The target was an RNA polymerase sigma-70 region 2 domain-containing protein from Pseudomonas.

Target sequence: MDSVSHRDCTTHGDIRTLYVEHHSWLQGWLLRRMGCRSDAADLAHDTFLRLFAPSAVPRESDLRQPRAYLATVGSILSRGR

Starting minibinder: SEGERLIREIRKKGKKYGSGSRVRRFFFRMEQFYKIAKRKGLKLSKEEAKEIKKARSRRDIRRLRRKYRRALRRLFLQ

Every structure and binding effect described here was computed, not measured.

## Mutant 1: R22K/R29Y/R73P

R22K/R29Y/R73P brought a large predicted loss of binding. In the binder's second helix, Arg22 and Arg29 had formed salt bridges with the target's Asp39 and Asp46, while Arg73, in the fourth, grazed the target's Tyr19. No reliable complex emerged. Lost charge pairing or a proline-distorted helix could have been responsible.

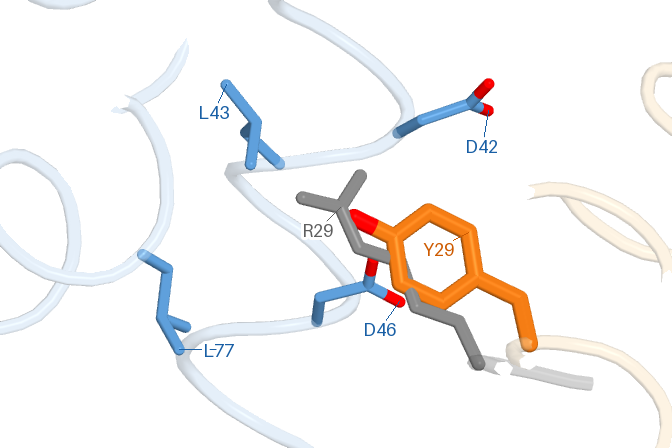
R29Y overlaid on the parent's pose near target Asp42, Leu43 and Asp46, with the old side chain gray, the new one orange and target residues blue. Dashes in these pictures mark polar contacts in a single prediction; the text counts only contacts that most of the models share.

## Mutant 2: F76T

The F76T variant was predicted to bind more tightly than the parent sequence. In the fourth helix, Phe76 had lain against the target's Tyr19, His45, Phe48, Leu49 and Phe52. Thr76 instead nestled against Ile15 and Tyr19, with a backbone hydrogen bond to His12, and binder Arg69 gained contact with target Ala41. The smaller side chain may have let the helix settle better. F76T joined the parent sequence.

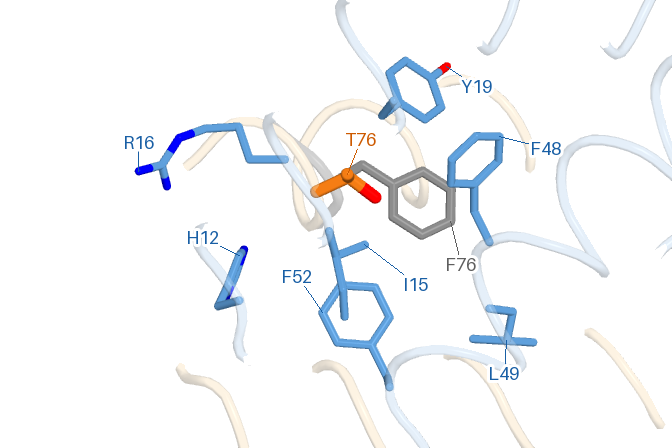
F76T among target His12, Ile15, Tyr19 and Phe52.

## Mutant 3: R29L/I36T/K40W

With R29L/I36T/K40W, engagement was expected to be severely impaired. Along the second helix, Arg29 had paired with the target's Asp46, Ile36 had rested on Phe52, and Lys40 had brushed His12 and Phe52. The mutant had no dependable pose. It removed a charge pair, made a hydrophobic contact more polar and added bulk, so no single cause stood out.

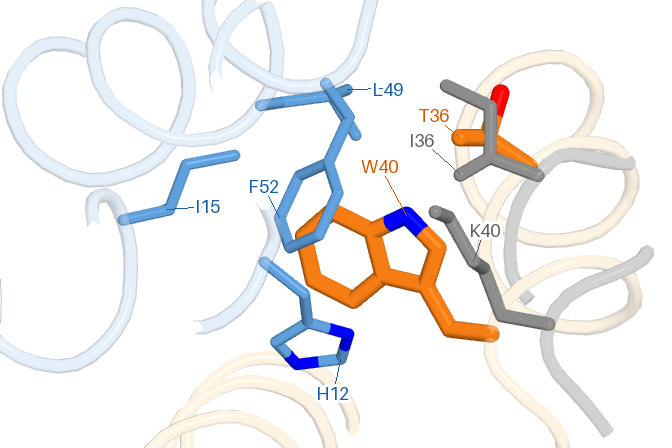
K40W and I36T overlaid on the parent's pose near target His12, Leu49 and Phe52.

## Mutant 4: K40E/R69K/L75F

K40E/R69K/L75F sharply reduced predicted binding. In the fourth helix, Arg69 had formed a salt bridge with the target's Asp42 while lying against Ala41 and His45, and Leu75 had a backbone hydrogen bond to His12. Binder Lys40 had been marginal. With no convincing complex, the effects of charge reversal, a shorter basic residue and an added ring could not be separated.

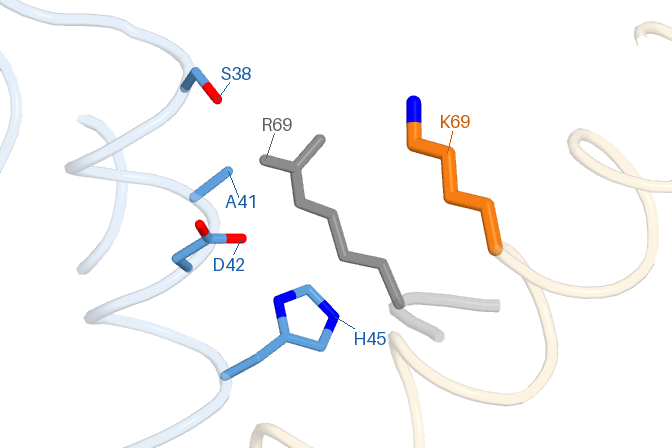
R69K overlaid on the parent's pose beside target Ala41, Asp42 and His45.

## Mutant 5: K40R

K40R against the parent sequence was a predicted tie. Where Lys40 had only skimmed the target's His12 and Phe52, arginine hydrogen-bonded to the first and leaned on the second. Binder Tyr68 also picked up target His45. The extra contacts brought no clear benefit, and Lys40 stayed.

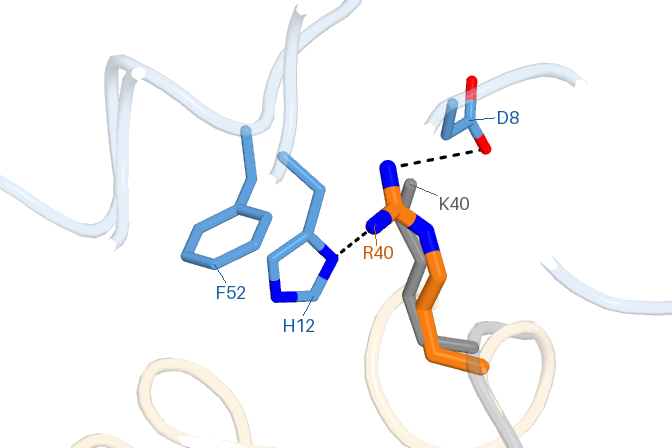
K40R near target Asp8, His12 and Phe52.

## Mutant 6: Y68L

Y68L meant a loss in modelled binding. Tyr68, in the fourth helix, had hydrogen-bonded to the target's Asp46, whereas leucine merely rested against His45. Binder Arg69 and Leu72 also lost their packing on target His45 and Leu49, respectively. Tyrosine's reach and hydroxyl probably helped seat this stretch of helix.

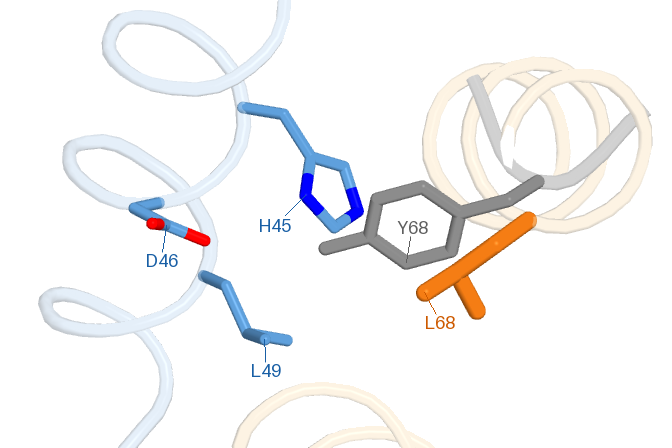
Y68L beside target His45, Asp46 and Leu49.

## Mutant 7: R65M

The R65M variant was predicted to bind far less tightly than the parent sequence. Arg65, in the fourth helix, had packed and formed a salt bridge with the target's Asp42, though it also sat near the like-charged Arg81. Methionine yielded no trustworthy pose, suggesting that Asp42 needed a polar partner here.

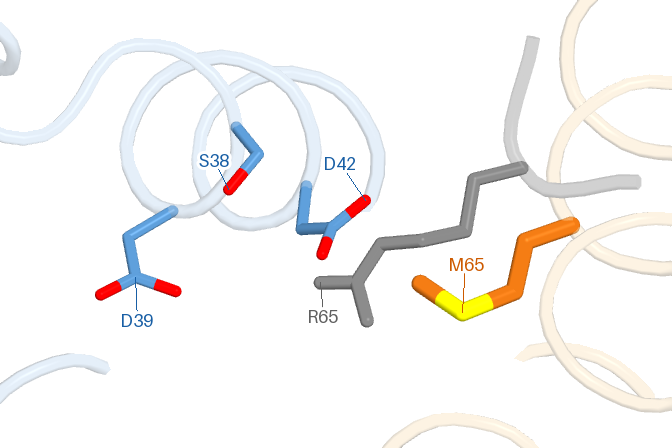
R65M near target Ser38, Asp39 and Asp42.

## Mutant 8: L77Q

Introducing L77Q was expected to impair engagement heavily. Leu77, at the end of the fourth helix, had lain against the target's Tyr19, and glutamine left the binder without a reliable placement. A polar amide may have been a poor substitute for leucine against that aromatic ring.

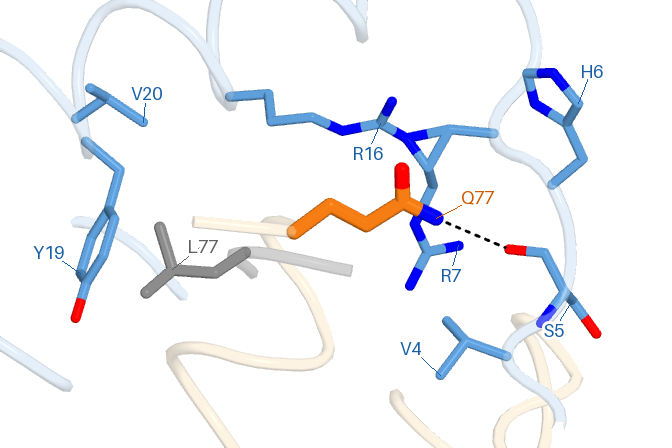
L77Q near target Arg16, Tyr19 and Val20.

## Mutant 9: L75N

In this binder, L75N greatly reduced computed binding, leaving no credible complex. Leu75's link to the target had been a backbone hydrogen bond with His12, so the contacts offered little explanation. Asparagine favors helices less than leucine does and may have unsettled the end of the fourth helix.

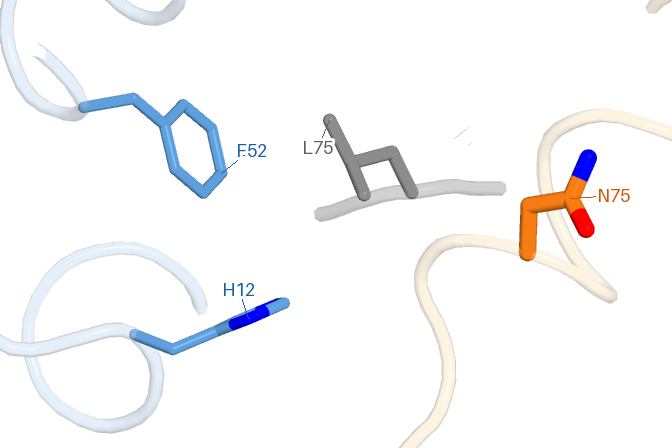
L75N overlaid on the parent's pose near target His12 and Phe52.

## Mutant 10: R69E/L72Y/L75Y

Between R69E/L72Y/L75Y and the parent sequence, the prediction strongly favored the parent. Binder Arg69 had paired with target Asp42, Leu72 had sat against His45 and Leu49, and Leu75 had bonded to His12. No dependable pose remained. Glutamate could have repelled Asp42 and the tyrosines could have crowded the interface, but none was tested alone.

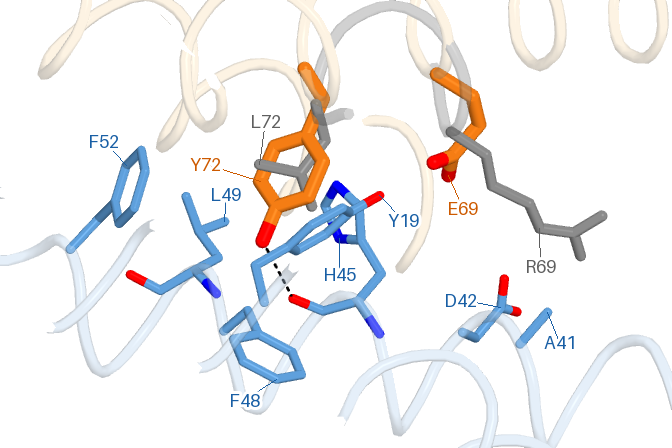
L72Y and R69E near target Asp42, His45 and Leu49.

## Mutant 11: R29Y

R29Y alone caused a large predicted loss. Arg29 had both packed against the target's Asp46 and paired with its charge, and tyrosine gave no convincing complex. A neutral ring apparently could not replace that salt bridge. This substitution might have been enough to account for mutant 1.

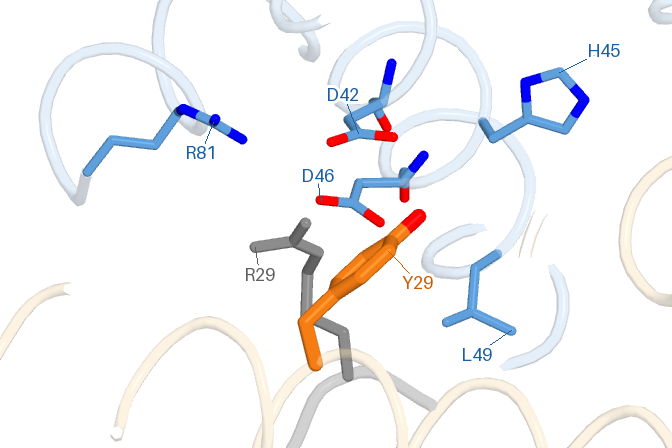
R29Y overlaid on the parent's pose near target Asp42, His45 and Asp46.

## Mutant 12: T76L

The T76L variant was modelled as binding less tightly than the parent sequence. Leucine kept the contact with the target's Tyr19 and reached Phe52, but gave up threonine's packing on Ile15 and backbone bond to His12. New contacts from binder Lys40 and Leu75 did not compensate. Since phenylalanine had also fared worse than threonine, the site seemed to prefer something smaller or more polar.

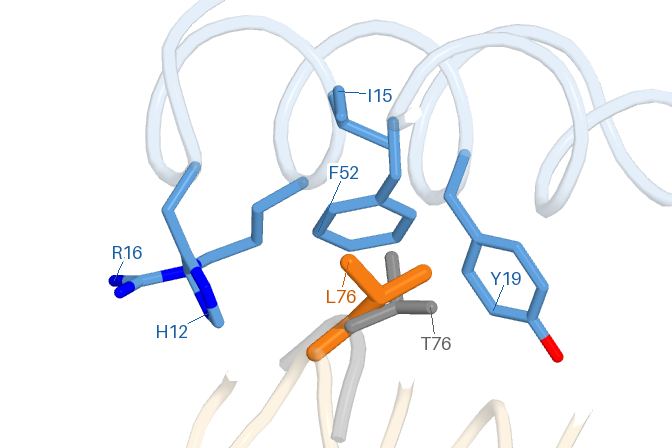
T76L among target His12, Ile15, Tyr19 and Phe52.

## Mutant 13: R69M/L72Y/R73I

With R69M/L72Y/R73I, engagement was predicted to be badly impaired, and the binder could not be placed reliably. Methionine lacked the charge Arg69 had offered the target's Asp42, tyrosine added bulk where Leu72 had met His45 and Leu49, and isoleucine replaced the Arg73 that had leaned on Tyr19. Any of these could have contributed.

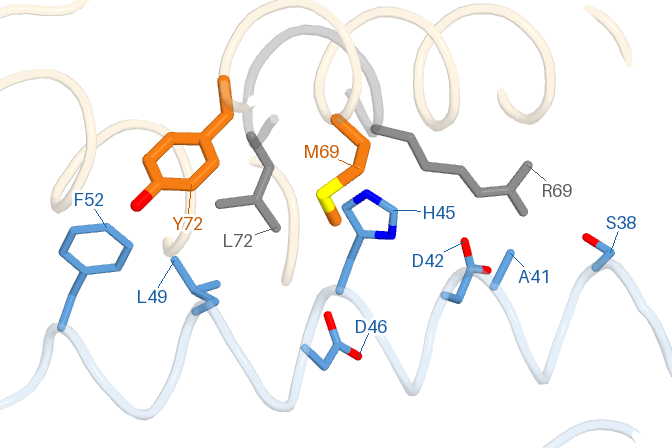
R69M and L72Y overlaid on the parent's pose near target Asp42, His45 and Leu49.

## Mutant 14: R69K

R69K by itself reduced predicted binding. Lysine preserved the salt bridge to the target's Asp42 and the packing on His45, but lost Ala41. Binder Arg25 also lost its hydrogen bond to the backbone of target Gly80. Charge evidently was not everything, and arginine's broad guanidinium group probably fitted this surface better.

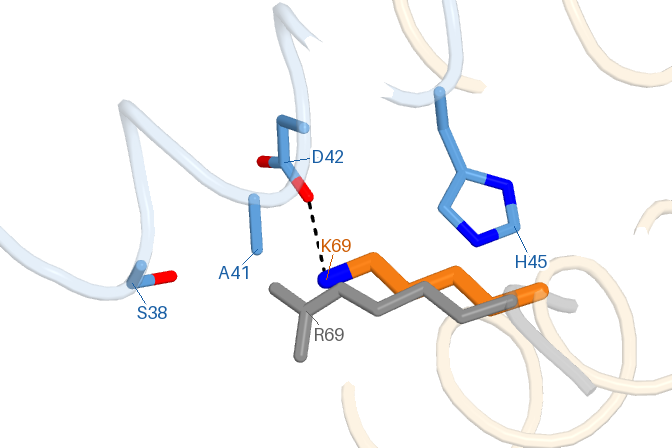
R69K beside target Ala41, Asp42 and His45.

## Mutant 15: R22Y/L72F/Q78A

For R22Y/L72F/Q78A, the computed advantage went to the parent sequence by a wide margin. Binder Arg22 had paired with target Asp39, Leu72 had contacted His45 and Leu49, and the terminal Gln78 had a backbone hydrogen bond to Arg16. No credible pose was found. An aromatic residue at 72 again accompanied a loss, though again in company with other substitutions.

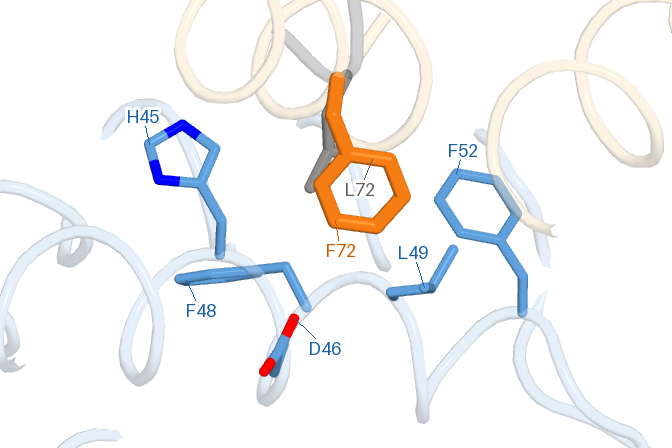
L72F overlaid on the parent's pose near target His45, Leu49 and Phe52.

## Mutant 16: K40R/R65N/A71M

K40R/R65N/A71M produced a large predicted gain. Binder Arg40 packed against and hydrogen-bonded to target His12. Asn65 replaced the salt bridge to Asp42 with a hydrogen bond, without placing a positive charge near target Arg81. Met71, like the alanine before it, made no steady target contact.

Elsewhere, binder Arg29 gained packing on target Asp42 and His45, and Gln78 a backbone bond to His12, while Arg22 lost Asp39 and Arg25 lost Gly80. K40R alone had tied, which pointed to the other substitutions or the combination. All three entered the parent sequence.

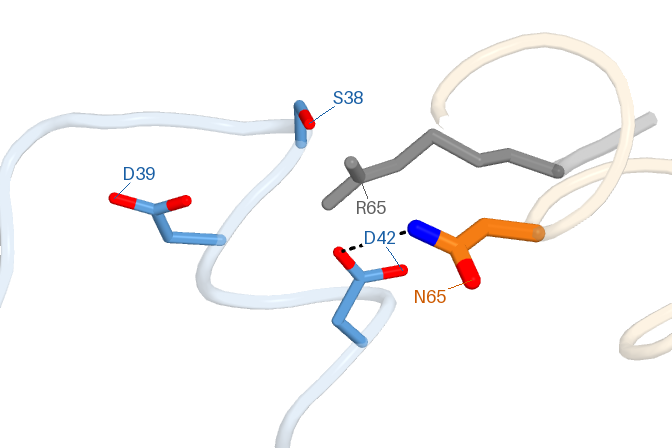
R65N near target Ser38, Asp39 and Asp42.

## Mutant 17: L77M

The L77M variant was predicted to bind much less tightly than the new parent sequence. Leu77 now had a backbone hydrogen bond to the target's Arg16, which methionine only grazed, and binder Gln78 lost its bond to target His12. Hydrophobicity alone seemed insufficient, and leucine's branched shape may have helped position the binder's tail.

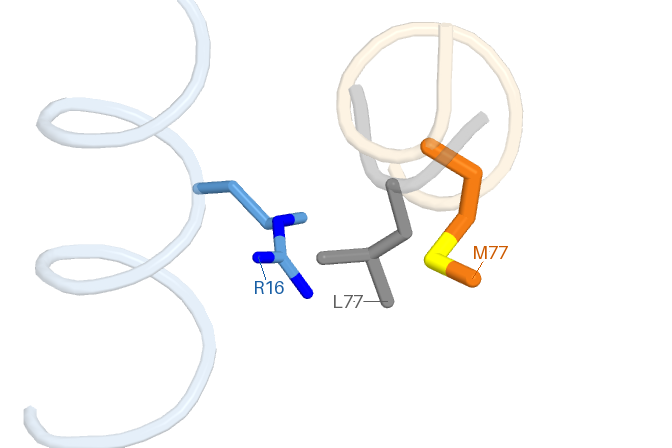
L77M near target Arg16, with the parent overlaid on the mutant's pose.

## Mutant 18: L77Y

On taking up L77Y, the binder was expected to engage far more weakly. No reliable pose survived to show whether the backbone bond to the target's Arg16 could persist. With amide, thioether and aromatic replacements all faring poorly, position 77 appeared to depend on leucine's particular shape.

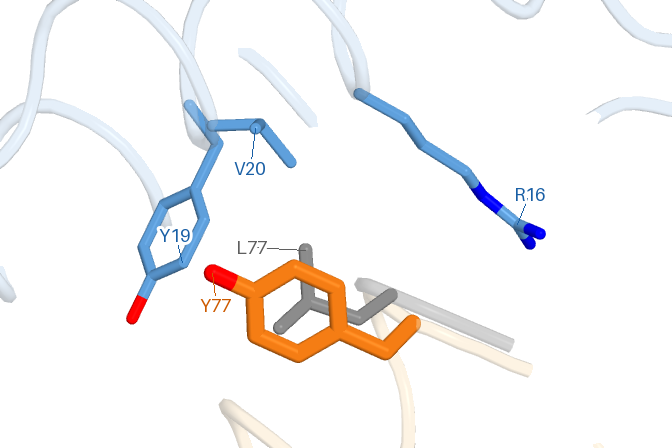
L77Y near target Arg16, Tyr19 and Val20.

## Mutant 19: S45P

S45P boosted predicted binding. Neither serine nor proline at this binder loop position made steady contact with the target, so the effect was presumably indirect, perhaps through a stiffer loop. Binder Arg22 regained its salt bridge to target Asp39, Arg40 traded His12 for hydrogen bonds to the backbones of Thr10 and Phe52, and Arg29 lost its packing on His45. S45P was kept.

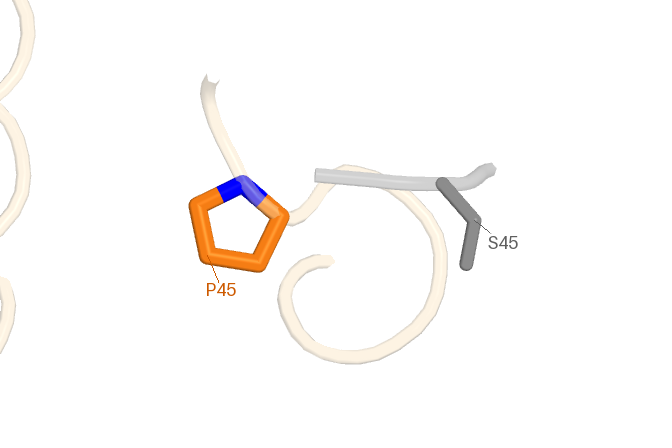
S45P, with the parent overlaid on the mutant's pose and no target residue close enough to draw.

## What the predictions favored

The best design carried K40R/S45P/R65N/A71M/F76T. It had a confidently modelled interface and was predicted to bind far better than the starting minibinder.

Final sequence: SEGERLIREIRKKGKKYGSGSRVRRFFFRMEQFYKIAKRRGLKLPKEEAKEIKKARSRRDIRRLNRKYRRMLRRLTLQ

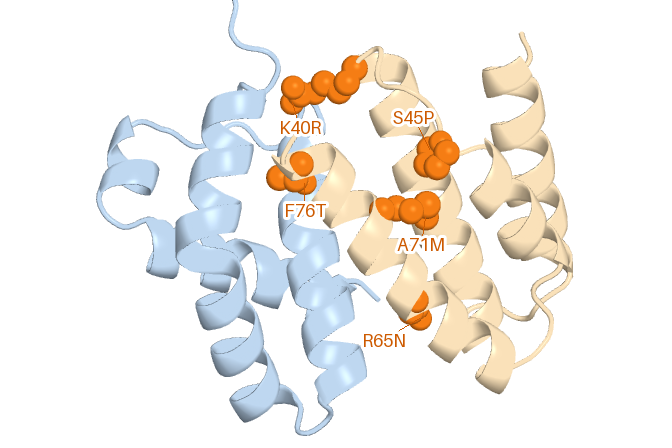
The final complex, with the target pale blue, the binder pale orange and side chains that differ from the start as orange spheres.

Against the target's acidic patch of Asp39, Asp42 and Asp46, the predictions favored binder arginines at 29 and 69, with Arg22 as a less constant partner. They also favored hydrogen-bond donors alongside: Tyr68 for Asp46, and a polar residue at 65 for Asp42, with asparagine supported only in combination.

The target's Leu49 and Phe52 were covered by binder Phe33, Ile36, Leu72 and Leu75, with Arg40 at the edge. Toward the target's His12, Ile15, Arg16 and Tyr19, the models preferred a small threonine at 76 between leucines at 75 and 77, in a stretch that made backbone hydrogen bonds to the target. Proline at 45 helped from outside the interface.

The substitutions to avoid, by these predictions, were tyrosine at 29, methionine at 65, leucine at 68, lysine at 69, asparagine at 75, large hydrophobic residues at 76 and any of the tested replacements for Leu77. Aromatic residues at 72 were also suspect, although they were never tried alone.